Designing a minibinder for a quinoa ubiquitin-like domain

The target is a ubiquitin-like domain-containing protein from Chenopodium quinoa.

Target sequence: MDGSSSKSTKKKGSAQGESEKKMKITVMKENTKNISYNIKRDFALERLMFDYCQNLGVDYKGFKFTYLGKQISDFDTPNLLQMEDEDVIDCWADQIGGH

The site centers on a target helix bearing E46, R47, F50, D51, Q54 and N55, and a strand running from I35 to I39. Loops add K22, K40, F43, D74 and F75, among others. The binder has 87 residues and meets this surface with its second and third helices and the loop between them.

Starting binder: NEEDEEDPEEELMSMLELETNLMGMARLLRYVSEPLESYSPNPKESRRRFIEYTTRRMKRIIRAAKRKGWVLSESEEEVDEIVAANQ

In silico complex, binder last:
Amino acid sequence: MDGSSSKSTKKKGSAQGESEKKMKITVMKENTKNISYNIKRDFALERLMFDYCQNLGVDYKGFKFTYLGKQISDFDTPNLLQMEDEDVIDCWADQIGGH
Amino acid sequence: NEEDEEDPEEELMSMLELETNLMGMARLLRYVSEPLESYSPNPKESRRRFIEYTTRRMKRIIRAAKRKGWVLSESEEEVDEIVAANQ
């Protein structure tokens, strides 16, 4: 078997390569700029949702994010939501004066 | 929403739920050492603030568990170690 052992540099943890592929996800909000992100499929979406709010200068806790109409929670990942490359997350204001 | 404040939702969580959230956030911090390669205009500052925000939430969870007599898989000191190792 030629080269049978030399490729082992990657085979020991084959799932590693799948989880490390990055995908493009765009966050959209009405009357607001879109921001696109490259993230791994097992990366928690909270990171990009937080980044989106920070770039808008708003408090993350005041907004809600949905994918295909379903609210995204703190520990959801693209894998858990079965997202595809170039998918879109929608951002909505969550509350009005919620003290 | 500050580091010392209680989160009503977290106060209602079971030990398993607190641990699950804590482990998820710890993984986030370990992964965040990579810049968020994004088309975002300010990813570096956003990253710093995300680390700070996530650290505060993790410590809040650890303190909530402590109030209930629960010991979770990460301590506040371990959170600080994760941050230091990934900055």

Nothing here is measured in a laboratory: all structures and outcomes come from computer prediction. Each mutant is made from the best design so far, called the reference, and compared with it. Residues belong to the binder unless marked as the target's.

Problem: What does S38G + S46T + R49K do to the starting design?

Solution: The mutant is a better predicted binder and becomes the reference. In the loop, G38 gives up serine's contact with target Y37. In helix 3, T46 keeps the hydrogen bond to target D51 and, with its extra methyl group, adds packing against target D51 and Q54. K49 stays against target F50 but loses arginine's hold on target Q54. This mutant alone cannot show which change helps.

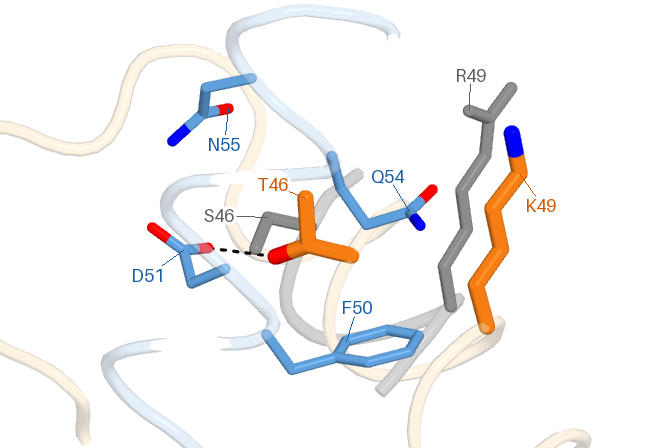
S46T and R49K near target F50, D51, Q54 and N55, with old side chains gray, new ones orange and target residues blue. These views use one predicted model apiece and draw its polar contacts as dashes; the text follows the consensus of the predictions, so the two can differ.

Problem: How does K44E, a charge reversal in helix 3, fare?

Solution: Predicted binding is improved, and E44 is carried forward. Neither residue makes a lasting contact with the target, so the contacts offer no explanation. Longer-range electrostatics may contribute.

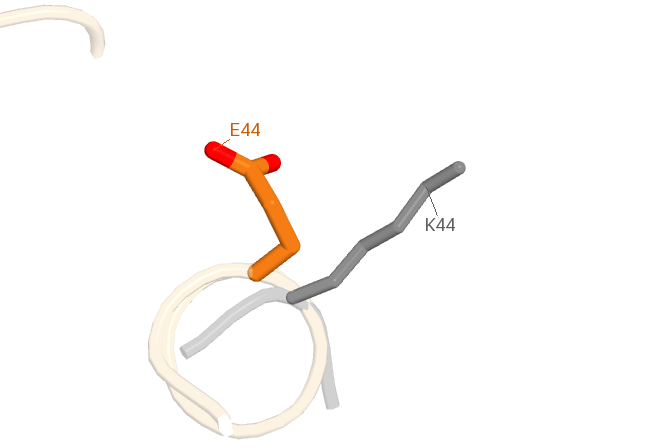
K44E, with no target residue close enough to draw.

Problem: What follows from L36M in the loop?

Solution: It is computed to be strongly unfavorable. Both side chains nestle among target Y37, F43, L48 and D51. Elsewhere, Y39 reaches target N55, and R47 no longer lies near the like-charged target R47. None of this explains the loss, though branched leucine may fill the largely hydrophobic pocket better than flexible methionine.

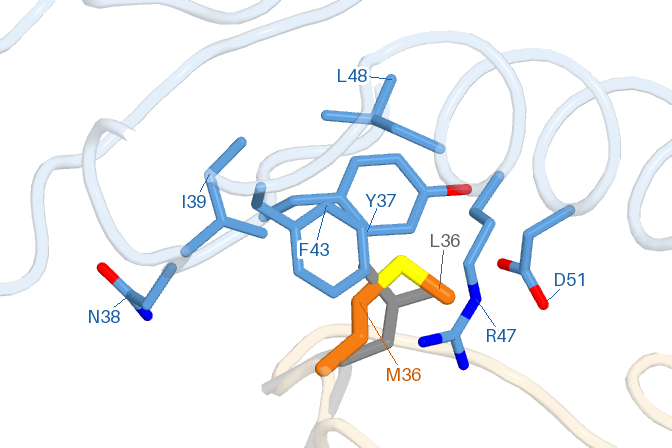
L36M among target Y37, F43, R47, L48 and D51.

Problem: What is the effect of G24Y + L28I + F50Y?

Solution: The mutant is expected to be a much weaker binder. In helix 2, Y24 rests on target F75, which glycine only grazes, while residue 28 shifts from target F75 to target A44. In helix 3, Y50 keeps phenylalanine's packing against target E46, R47 and F50, and hydrogen bonds to target E46. L36 also reaches target R47. The added contacts bring no net benefit, and no single change can be blamed.

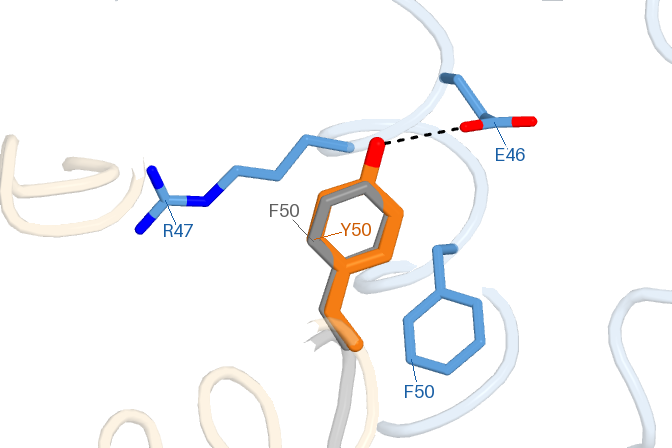
F50Y beside target E46, R47 and F50.

Problem: What happens when G38S restores the original serine?

Solution: Predicted binding is reduced. Serine regains its contact with target Y37, whereas glycine merely brushes target S36, Y37 and N38. Glycine's backbone freedom may help the loop lie along the target strand. The result suggests that S38G contributes to the first mutant's gain.

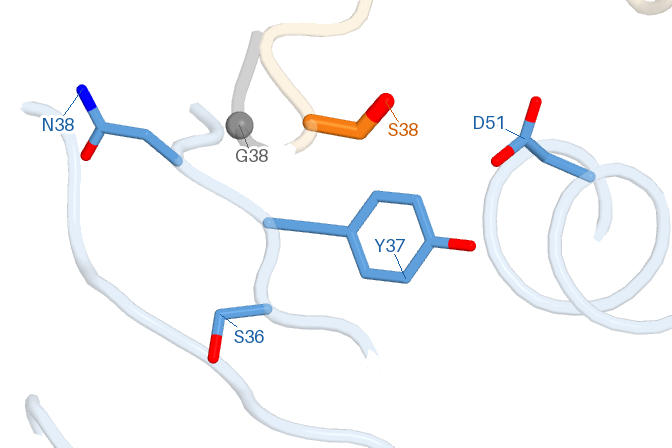
G38S near target S36, Y37, N38 and D51.

Problem: How does N21R in helix 2 compare with the reference?

Solution: It is a poorer predicted binder. Asparagine scarcely reaches target D74 and F75, while arginine forms a salt bridge with target D74. Y31 and Y39 also gain contacts, but T46 loses its hydrogen bond to target D51. A peripheral salt bridge may be too little compensation for disturbing the center.

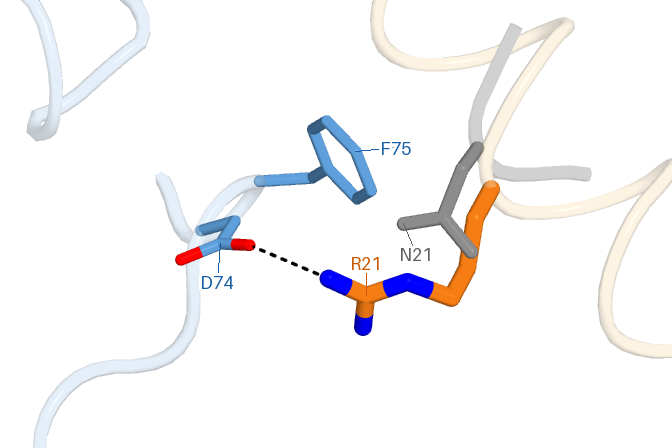
N21R near target D74 and F75.

Problem: What comes of G24Y + T46S + F50Y?

Solution: Predicted binding is greatly reduced. Y24 again lies against target F75, and Y50 again hydrogen bonds to target E46. S46 keeps the hydrogen bond to target D51 and the contact with target Q54, but loses threonine's packing against target D51. Both mutants with this tyrosine pair fare badly, which casts suspicion on the pair without separating its members.

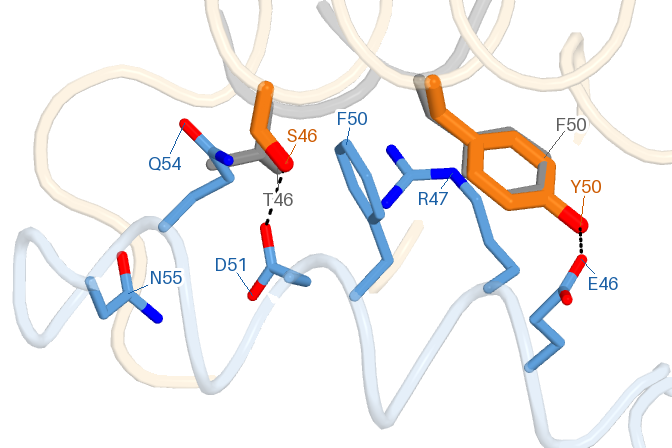
F50Y and T46S near target E46, R47, F50, D51, Q54 and N55.

Problem: What does R27A + E34D + E37D do?

Solution: The combination is computed to be highly unfavorable. Position 27 in helix 2 has no persistent target contact either way. In the loop, D34 loses glutamate's salt bridge to target K40 and its packing against target K40 and F43. D37 keeps the backbone pairing with target N38 but loses the salt bridge to target K22. Aspartate has the same charge but is one carbon shorter, so lost reach is a plausible cause.

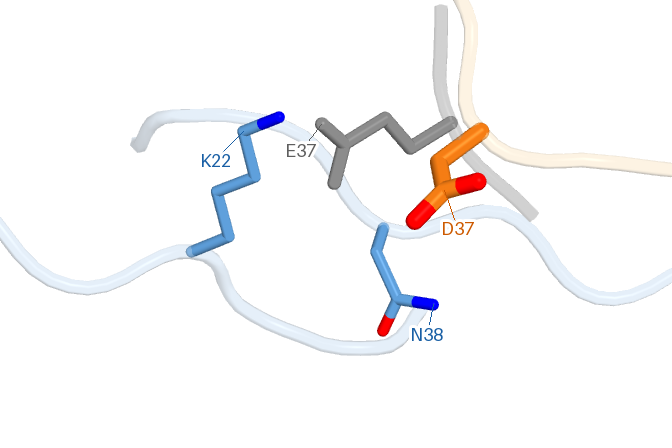
E37D near target K22 and N38.

Problem: How does F50W fare on its own?

Solution: It is a far poorer predicted binder. Phenylalanine sits against target E46, R47 and F50, but with tryptophan the binder cannot be placed reliably on the target. The larger ring may not fit, and the tyrosine mutants are also consistent with limited room here.

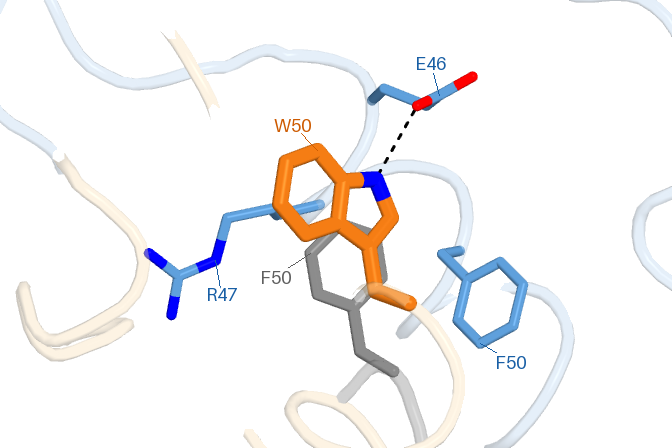
F50W beside target E46, R47 and F50.

Problem: What is the effect of P41M in the loop?

Solution: The mutant is expected to be a weaker binder. Proline's packing against target N55 gives way to a backbone hydrogen bond, and Y39 gains one to the same residue. T46 reaches target F50 but loses its hydrogen bond to target D51. Proline's rigidity may help position the start of helix 3.

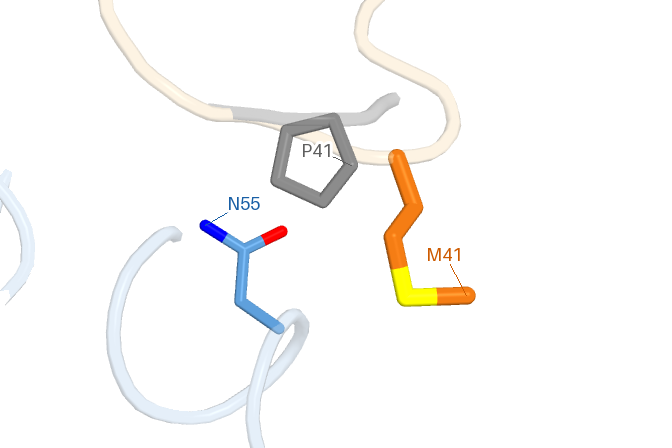
P41M next to target N55.

Problem: What follows from Y39N, also in the loop?

Solution: It is computed to be favorable and becomes the new reference. The backbone pairing with target S36 remains, and a further hydrogen bond to that residue's backbone replaces tyrosine's packing. Around target R47, hydrogen bonds from P43 and T46 replace those from V32 and E34, and L36 adds contact. A small amide seems to suit the exposed strand edge better than an aromatic ring.

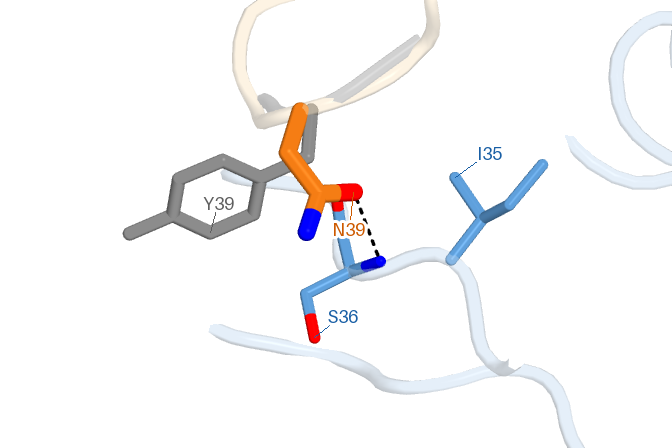
Y39N beside target I35 and S36.

Problem: What does V71D, in a later loop, do?

Solution: Predicted binding is sharply reduced. Neither residue has a stable target contact, so the interface does not explain this. Replacing a hydrophobic side chain with a charged one may disturb the binder's own fold.

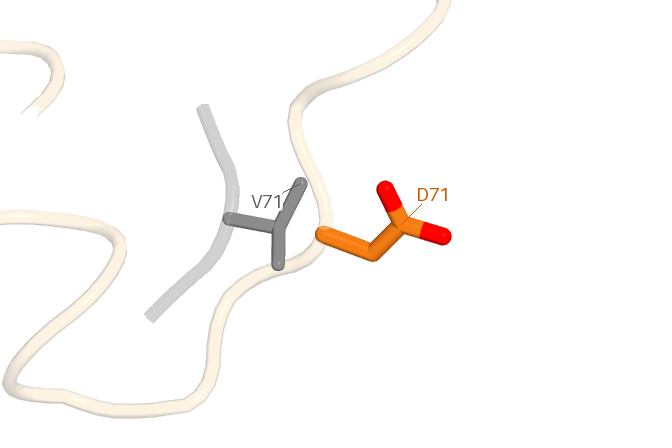
V71D, with no target residue close enough to draw.

Problem: How does G24M + E34Q + E37L compare?

Solution: This is a much poorer predicted binder. M24 gains contact with target F75. Q34 loses the salt bridges to target K22 and K40 and the packing against target K40 and F43. L37 still touches target K22 and pairs with target N38, but cannot form a salt bridge. P43 and T46 also lose their hydrogen bonds to target R47. Removing both charges probably matters, though no change is isolated.

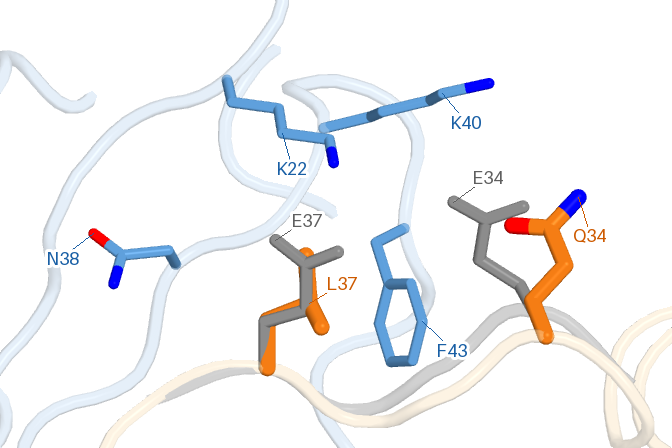
E37L and E34Q near target K22, N38, K40 and F43.

Problem: What comes of P35I + E37Y + R57Y?

Solution: The mutant is expected to be a far weaker binder, and its position on the target is uncertain. In the reference, P35 skims target F43, E37 forms a salt bridge with target K22, and R57 in helix 3 forms one with target E46. Tyrosine can replace neither bridge, and losing proline may loosen the loop.

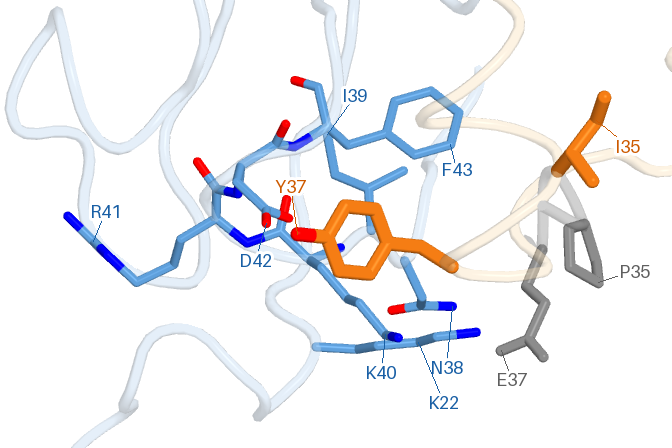
E37Y and P35I laid onto the reference's pose, near target K22, N38, K40 and F43.

Problem: What is the effect of E78Q in helix 4?

Solution: Predicted binding is essentially unchanged, and the reference stays. Neither residue engages the target, so this charge appears to matter little.

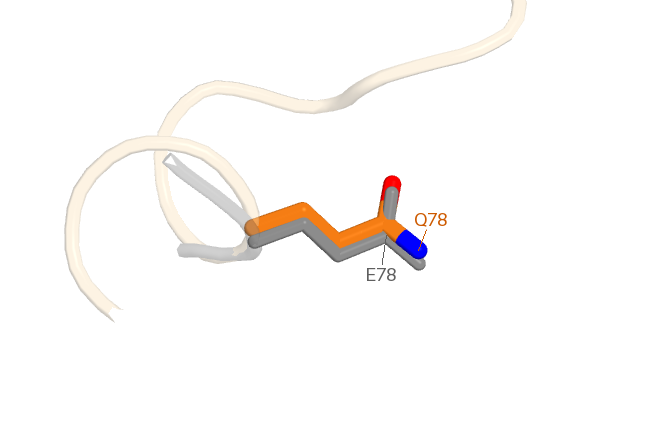
E78Q, with no target residue close enough to draw.

Problem: How does G24R + E34K + P35L fare?

Solution: It is computed to be very unfavorable, and no dependable bound arrangement emerges. G24 and P35 only lightly touch target F75 and F43, respectively, whereas E34 bridges target K22 and K40. Lysine there would likely repel both, although the other changes may contribute.

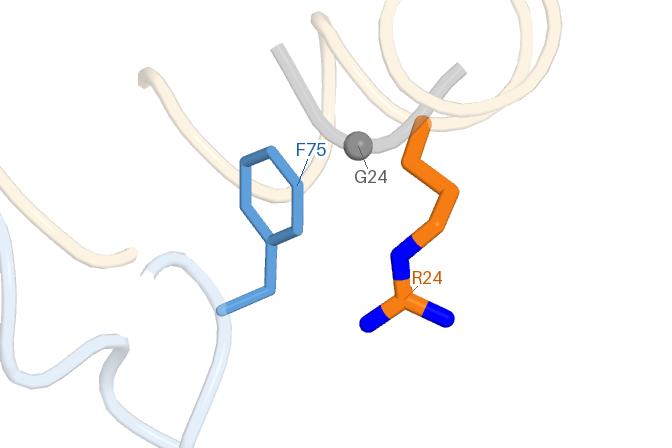
G24R laid onto the reference's pose, near target F75.

Problem: What does the loop change S75T do?

Solution: Predicted binding stays about the same, so the change is not kept. Neither small hydroxyl side chain makes a sustained contact with the target.

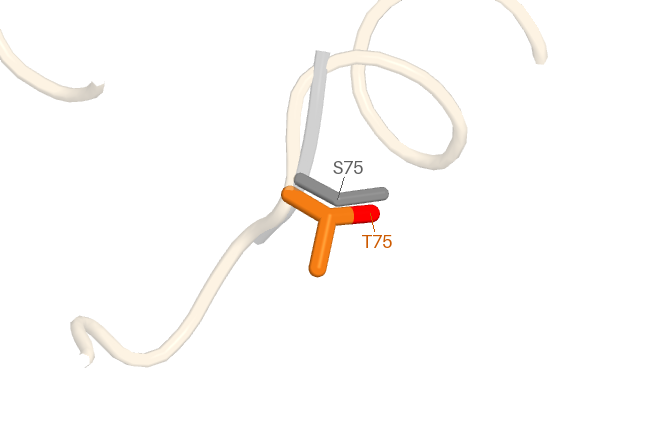
S75T, with no target residue close enough to draw.

Problem: What follows from E34M + N39H + R47F?

Solution: Predicted binding is greatly reduced, and the complex cannot be modelled with confidence. R47F removes a positive charge near target R47, which might seem helpful. However, methionine cannot keep E34's salt bridges, and histidine may not reproduce N39's hydrogen bonding to target S36. Their separate effects are unknown.

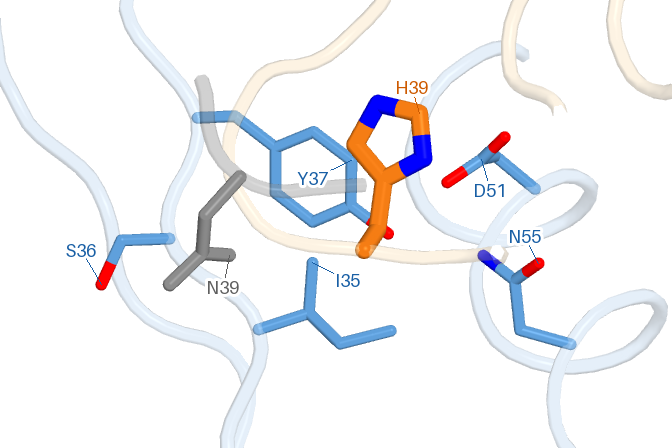
N39H laid onto the reference's pose, near target I35, S36, Y37, D51 and N55.

The best design overall carries S38G + Y39N + K44E + S46T + R49K. It is a far better predicted binder than the start, with a confidently modelled interface.

Final binder: NEEDEEDPEEELMSMLELETNLMGMARLLRYVSEPLEGNSPNPEETRRKFIEYTTRRMKRIIRAAKRKGWVLSESEEEVDEIVAANQ

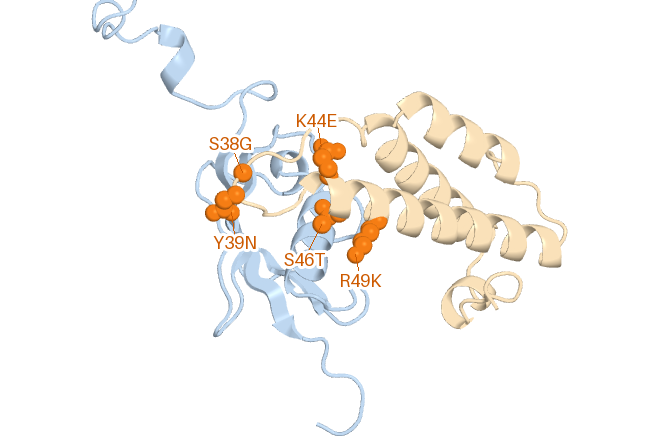
The final complex, with the target pale blue, the binder pale orange and side chains that differ from the start as orange spheres.

Against this target, the predictions favor a closely fitted binder loop: leucine at 36 in the pocket by target Y37, F43 and L48, glycine at 38, asparagine at 39 against target S36, and proline at 41 against target N55. They also appear to favor glutamates at 34 and 37 to reach target K40 and K22, though these are only varied alongside other changes.

In helix 3, they favor phenylalanine at 50 against target E46, R47 and F50, and glutamate at 44. The best design also uses S40 and T46 to hydrogen bond to target D51, Y53 against target F50 and Y60, and R57 to pair with target E46, while M25 and L28 cover target F75. The predictions argue against methionine at 36 or 41, tryptophan at 50, arginine at 21, aspartate at 71, and combinations that enlarge G24 or shorten, neutralize or reverse the two loop glutamates.